# Side-chain swaps in a minibinder against a streptococcal plasmid recombination protein

The target is a plasmid recombination protein from Streptococcus, or possibly one domain of it: MAHLEKYSRAQLGHILKHDSRAKDLNGNYIKFGNEEIDTSRTHLNYNLHERKDGISDYDFVKNRAMEFLAKNVRKREDVNWVGSWVITLPESLQGASEAQKRKFFEVCHDFLGKRYGFDNIVGAYVHLDETTPHMHTKITPVFYDE

The starting design is a minibinder of 66 residues: MYRFGDFDEEEVFSPPSPDEDSDENLMQAAFIYSLLDGKPVKGSKIKYSPEVLERARKRQMEKINA

Co-folded model of the target and the binder:
Amino acid sequence: MAHLEKYSRAQLGHILKHDSRAKDLNGNYIKFGNEEIDTSRTHLNYNLHERKDGISDYDFVKNRAMEFLAKNVRKREDVNWVGSWVITLPESLQGASEAQKRKFFEVCHDFLGKRYGFDNIVGAYVHLDETTPHMHTKITPVFYDE
Amino acid sequence: MYRFGDFDEEEVFSPPSPDEDSDENLMQAAFIYSLLDGKPVKGSKIKYSPEVLERARKRQMEKINA
């Protein structure tokens, strides 16, 4: 299954911390829904899109939004600051090797990068610590029209 | 000119060019229907032919197995 979710500025901190499996001040993992996290498996999670800029996901999104909102001539209302493609491992691949599962997510990441621009990708977090393996790919909505 | 905040979801799901079996068109179709384990893409109204879908699935499997 694959679907796109869109988020405004107000939701950024929570959704980005969920992707990276950040913990709150009480040591609990940040949840965005009714997830069951198997904490014994959280170390298996990985990121297919490590940026070399040395800044947090939050600052990356904020910096791009602040720069490109100033260049956006028109709409100022409730614009999305990030979109998230959530891609779930197909049932036909559930019995595949871990290398094949990783390759599936790599192919999806490559497609999304070509489609939306690799410079727009915040991160591509594969979660193996829930019922079904899935990937969150967060994308900043910066597009250039000639 | 830059646009900010607008995702064109339906453009991602545009049908492949009828005159082209390009890797991009097949990968777009495969991405849309990588979830064809009995489930449609949520909110999509785009329809691909069974032949295009089968070629797209085969192309995706080739890349996974490479």

The site on the target combines strands and helices. The strands supply nonpolar residues such as A2, L4, W85, I87, I139 and F143, along with the charged K6 and D145. The helices add F68, L93, F104, V107, F111 and Y116, together with polar Q100 and basic K103 and R115.

All structures and outcomes here are computed predictions, with no binding measurements behind them. Each step makes one swap in the parent, the best design so far.

Step 1. The first swap is V12->I, in a binder loop. The starting design cannot be placed reliably on the target, so the valine's partners are unknown. The swap is predicted to boost binding, and the variant becomes the parent. I12 rests against target W85, F111, R115 and Y116, and its backbone hydrogen-bonds to R115. The extra carbon probably helps fill this largely aromatic patch.

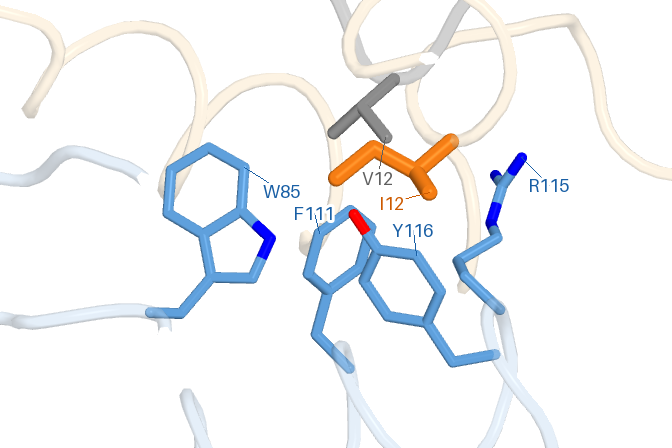
The V12->I swap, with the old side chain in gray, the new one in orange, and target W85, F111, R115 and Y116 in blue. The close-ups each come from a single predicted structure, whose polar contacts are dashed; the text follows the consensus of the predictions, so the two can differ.

Step 2. S14->A removes the hydroxyl from a loop serine that has a backbone hydrogen bond with target R115. Predicted binding is essentially unchanged, and the parent stays. A14 only grazes R115, which suggests that neither the bond nor the hydroxyl contributes much.

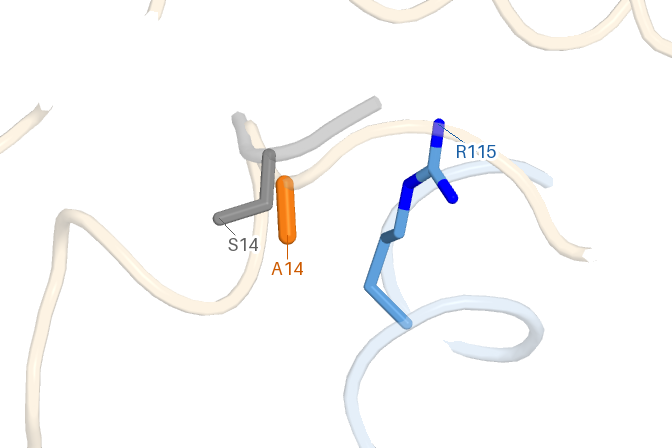
The S14->A swap beside target R115.

Step 3. In the binder's first helix, Q28->D replaces a glutamine that hydrogen-bonds to target D110 and K114 and lies against F111. The variant is inferior by the score. It has no dependable placement on the target. Aspartate may be too short to reach the same partners, and it would bring a negative charge near that of D110.

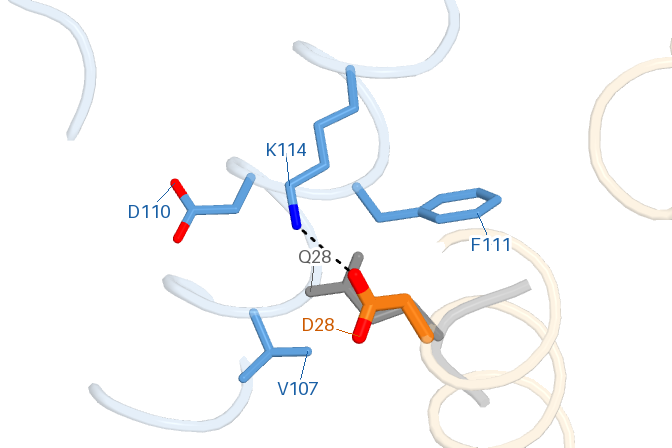
The Q28->D swap with target V107, D110, F111 and K114.

Step 4. F7->D puts an acid in place of a loop phenylalanine that touches target L4, K6, V82, G83, Y116, I139, P141 and F143. This is predicted to diminish binding, and the modelled complex becomes uncertain. A small, charged group is presumably a poor substitute for a ring on so broad and largely nonpolar a surface.

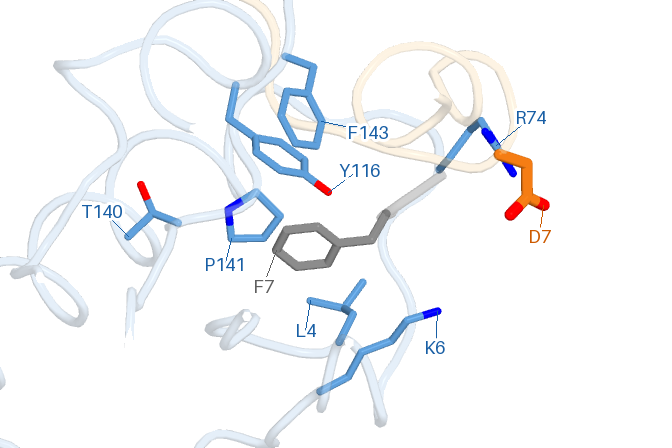
The F7->D variant laid onto the parent's pose, with target L4, K6, Y116, P141 and F143 among the residues drawn.

Step 5. V41->I enlarges a loop residue that has no lasting contact with the target. The result is superior by the score, so the parent now carries I12 and I41. The isoleucine finds no consistent partner either. Elsewhere, binder F7 gains a backbone hydrogen bond to target K6, while binder Q28 loses its bond to target K114. The benefit may be indirect, through a change in how the binder sits.

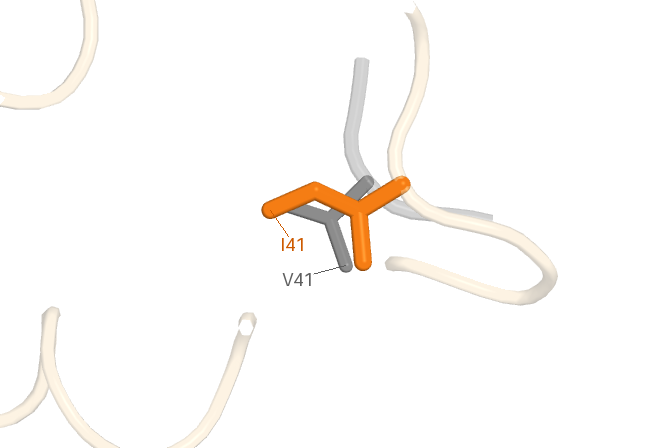
The V41->I swap, with no target residue near enough to be drawn.

Step 6. In the second helix, I64->L alters a residue nestled against target L93, Q100, K103 and F104. The swap is predicted to diminish binding sharply, and no trustworthy arrangement of the two proteins emerges. The isomers are alike in size and hydrophobicity, so the position of the branch seems to be what matters.

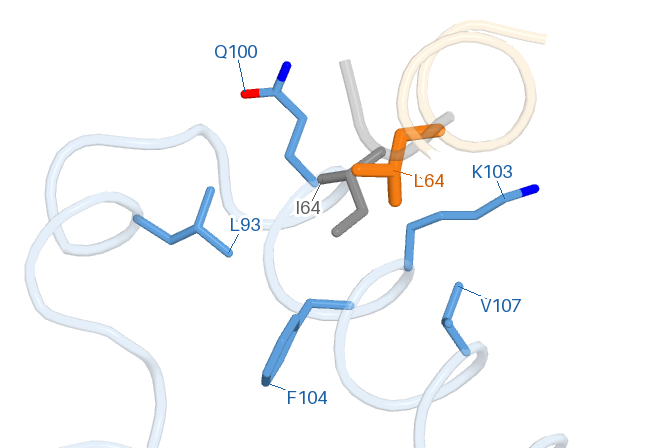
The I64->L swap among target L93, Q100, K103, F104 and V107.

Step 7. F31->Y adds a hydroxyl to a ring in the first helix that leans on target F104 and V107. By the score the variant is far inferior, and its position on the target is unresolved. One plausible cause is the cost of burying a hydroxyl among nonpolar groups that offer it no hydrogen bond.

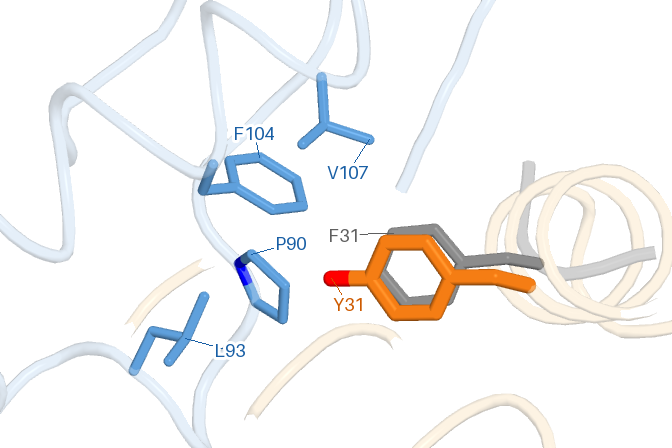
The F31->Y swap with target P90, L93, F104 and V107.

Step 8. I12->F brings a ring to the position where isoleucine meets target W85, F111, R115 and Y116. The change is predicted to diminish binding. F12 keeps the same neighbours and the backbone hydrogen bond to R115, so the contacts alone do not explain the decline. A flat, bulky ring may fit the patch less snugly than a branched chain.

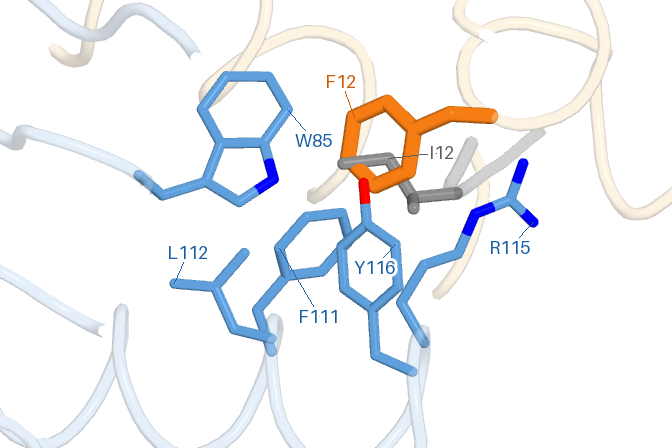
The I12->F swap against target W85, F111, L112, R115 and Y116.

Step 9. E9->D shortens a loop glutamate that lies along target L4 and W85. This design is far inferior by the score and lacks a well-defined binding mode. The charge is conserved, which points to length: the extra methylene of glutamate may provide nonpolar contact while letting the carboxylate reach water.

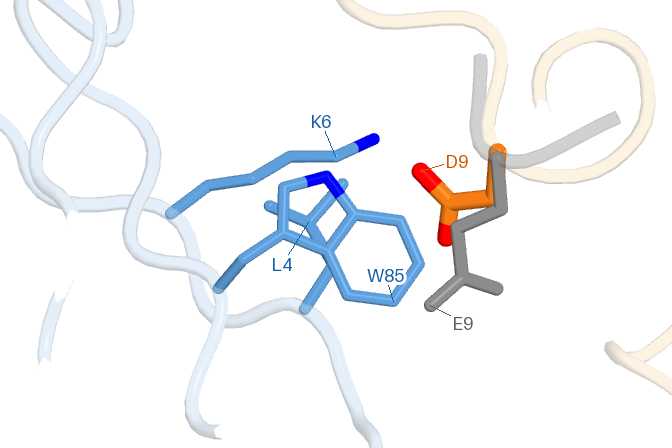
The E9->D swap near target L4, K6 and W85.

Step 10. F31->L sets an aliphatic side chain where the binder's ring contacts target F104 and V107. It is predicted to diminish binding greatly, and the binder can no longer be placed with confidence. Leucine adds no polar group, so hydroxyl burial cannot be the whole story at this position. The size and shape of the phenyl ring probably count too.

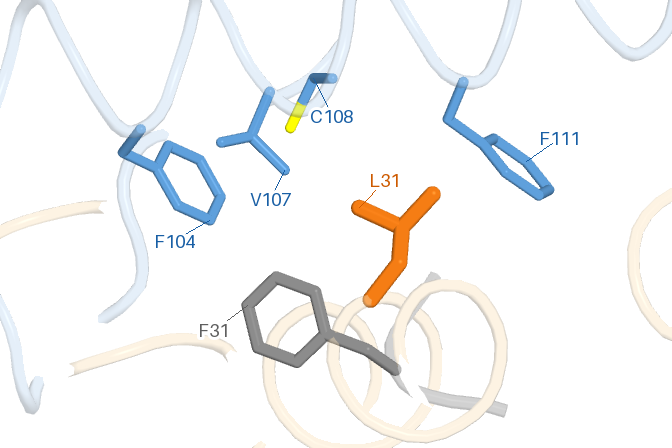
The F31->L swap with target F104, V107, C108 and F111.

Step 11. F7->Y modifies a ring that, in the current parent, touches target L4, G83, Y116, I139 and P141, while the residue's backbone bonds to K6. The variant proves far inferior by the score. Y7 retains those neighbours and hydrogen-bonds to the backbone of target G83 and I139, but binder I12 loses its backbone bond to target R115. Accommodating the hydroxyl may displace the loop, at a cost the new bonds do not repay.

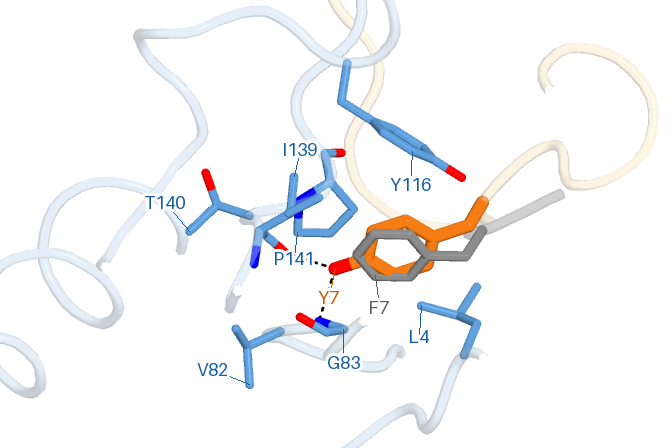
The F7->Y swap among target L4, V82, G83, Y116, I139, T140 and P141.

Step 12. P16->E replaces a loop proline that just brushes target R115. The swap is predicted to diminish binding. The glutamate makes no persistent contact with the target, despite a charge complementary to the arginine. Proline restricts the backbone, and its value may lie in holding the loop in shape.

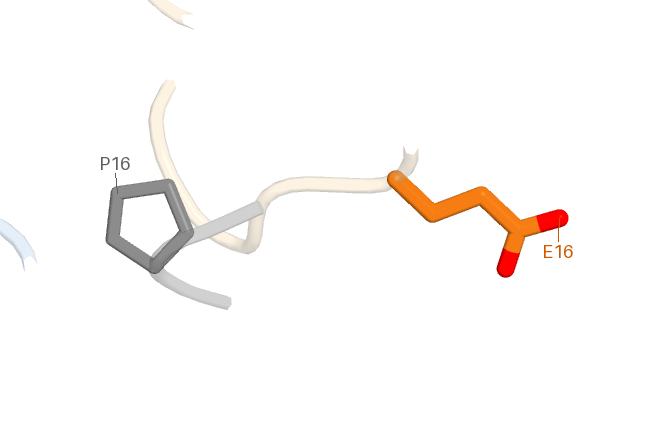
The P16->E swap, with the old binder laid onto the new pose and no target residue close enough to show.

Step 13. Near the end of the second helix, N65->K exchanges an asparagine that hydrogen-bonds to target Q100. The outcome is inferior by the score. Lysine makes only glancing contact with Q100, and the bond is gone. A short amide, able to donate and accept, is likely the better match for the target's glutamine.

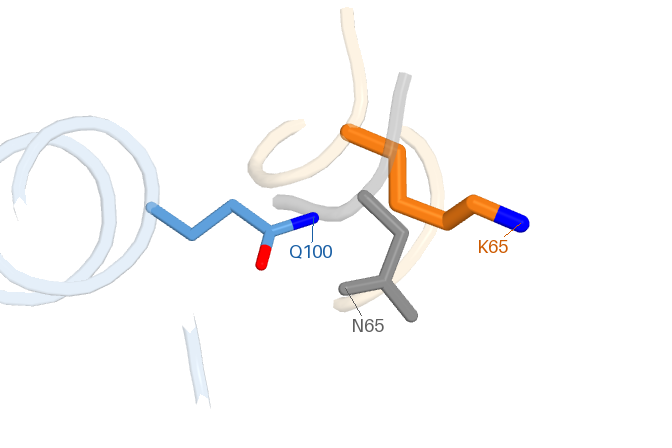
The N65->K swap beside target Q100.

Step 14. F31->I places a beta-branched side chain where phenylalanine meets target F104 and V107. It is predicted to diminish binding steeply, leaving no reliable model of the complex. With tyrosine, leucine and isoleucine all faring badly, the position appears to need a ring that is both flat and wholly nonpolar.

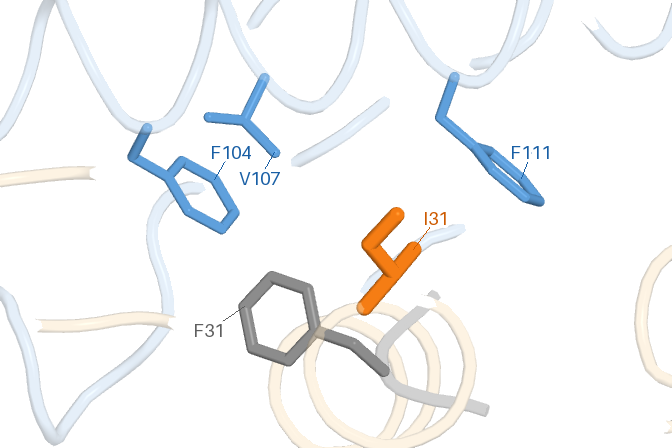
The F31->I swap with target F104, V107 and F111.

Step 15. F13->Y adds a hydroxyl to a loop residue with no stable target partner in the parent. The design is far inferior by the score. Y13 has no such partner either, so direct contacts leave the result unexplained. The ring might support the loop beside binder I12 in a way that the hydroxyl disturbs.

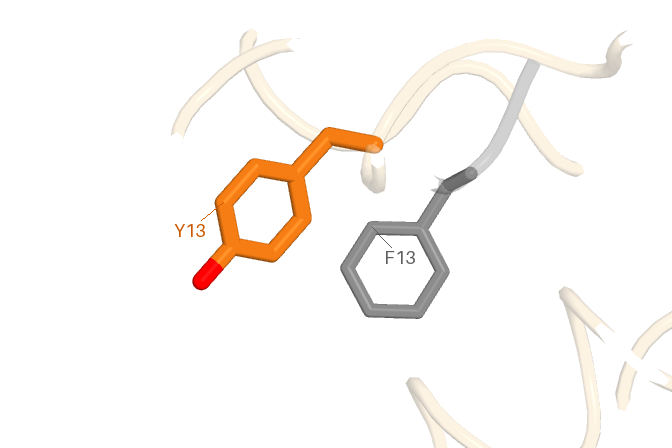
The F13->Y swap, with the old binder laid onto the new pose and no target residue within drawing range.

Step 16. D37->R reverses the charge of a loop residue in marginal contact with target M1. The swap is predicted to diminish binding severely, and the binder's placement becomes doubtful. So slight a contact hardly accounts for the loss. Aspartate may stabilize the binder's loop, or a long cation may fit poorly here.

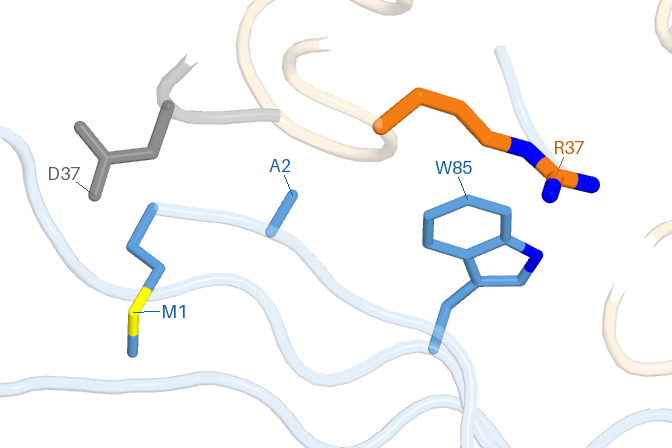
The D37->R variant laid onto the parent's pose, with target M1, A2 and W85.

Step 17. I12->V restores the original residue, now alongside binder I41, where isoleucine contacts target W85, F111, R115 and Y116. The reversion is inferior by the score. Valine reaches the same residues and keeps the backbone bond to R115. Taken with steps 1 and 8, this suggests a size optimum, with valine too small and phenylalanine too large.

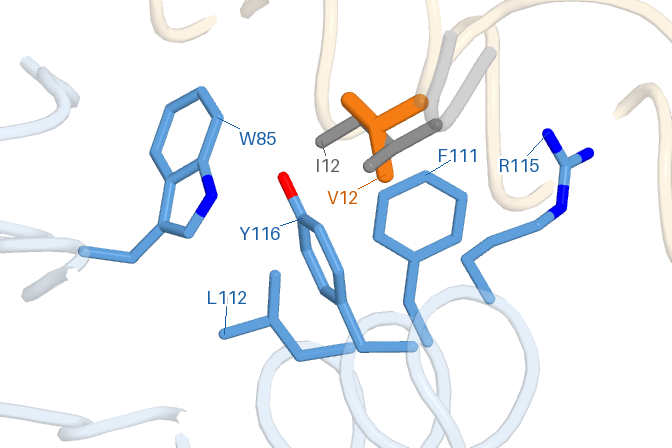
The I12->V swap against target W85, F111, L112, R115 and Y116.

Step 18. In the second helix, Q60->L replaces a glutamine that lightly touches target V107. The swap is predicted to boost binding strongly and is carried forward. Leucine itself still only skims V107, while binder E11 gains contact with target F143 and binder F7 loses contact with target Y116. These changes do not readily explain so large a gain. Leucine favors helices and nonpolar surroundings, so it may steady the binder or adjust its seating.

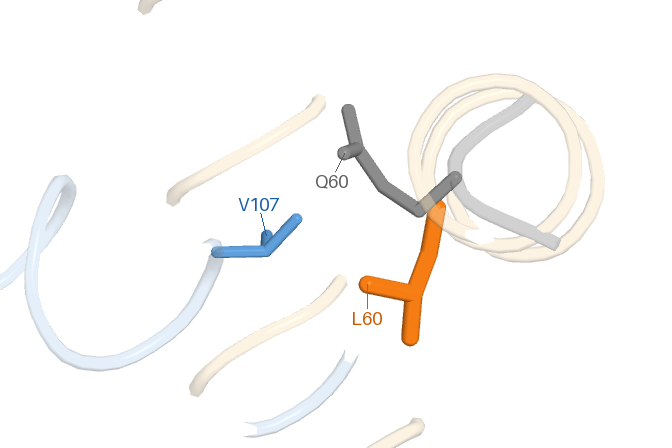
The Q60->L swap beside target V107.

The best design overall is V12->I + V41->I + Q60->L, which is far superior to the start by the score and has a confidently predicted interface: MYRFGDFDEEEIFSPPSPDEDSDENLMQAAFIYSLLDGKPIKGSKIKYSPEVLERARKRLMEKINA

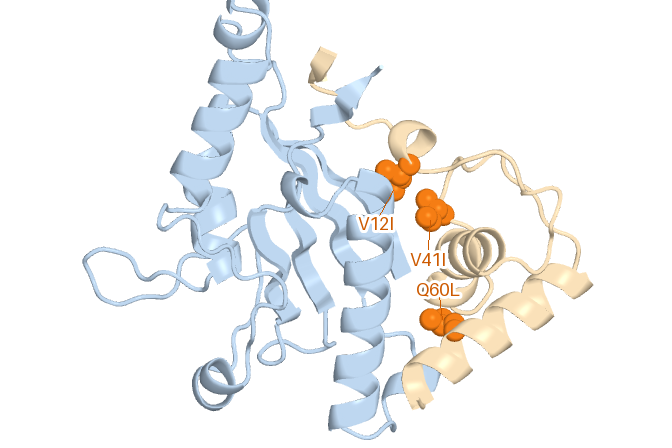
The whole final complex, with the target in pale blue, the binder in pale orange, and the side chains that differ from the start as orange spheres.

In the final model, the binder's opening strand and the turn after it run along the target, with backbone hydrogen bonds from binder M1, R3 and G5 to target D145, F143 and P141 respectively. Binder R3 also forms a salt bridge with target D145, binder Y2 and F4 cover target F68 and V142, and binder L35 meets target A2, F104 and C108. No step tests these binder positions.

Several contacts differ from those in earlier models. Binder F31 now sits against target A2, W85, I87, F111 and L112, and binder Q28 hydrogen-bonds to target R115. Binder F13 and I41 both reach target W85, and binder D37 rests on target P90. Explanations tied to particular neighbours are therefore tentative.

For this target, the predictions favor closely fitted nonpolar side chains: phenylalanine at binder positions 7, 13 and 31, isoleucine at 12 against target W85 and Y116, and isoleucine at 64 against target F104. They also favor binder I41 and L60, perhaps for indirect reasons. Around this core they prefer the binder's long E9, the hydrogen-bonding amides of Q28 and N65, and the loop residues P16 and D37. They argue against adding hydroxyls to the three phenylalanines, trading the ring at 31 for an aliphatic chain, and introducing charge at 7, 16, 28 or 65 or reversing it at 37. Even swaps as conservative as I64->L and E9->D are predicted to be costly.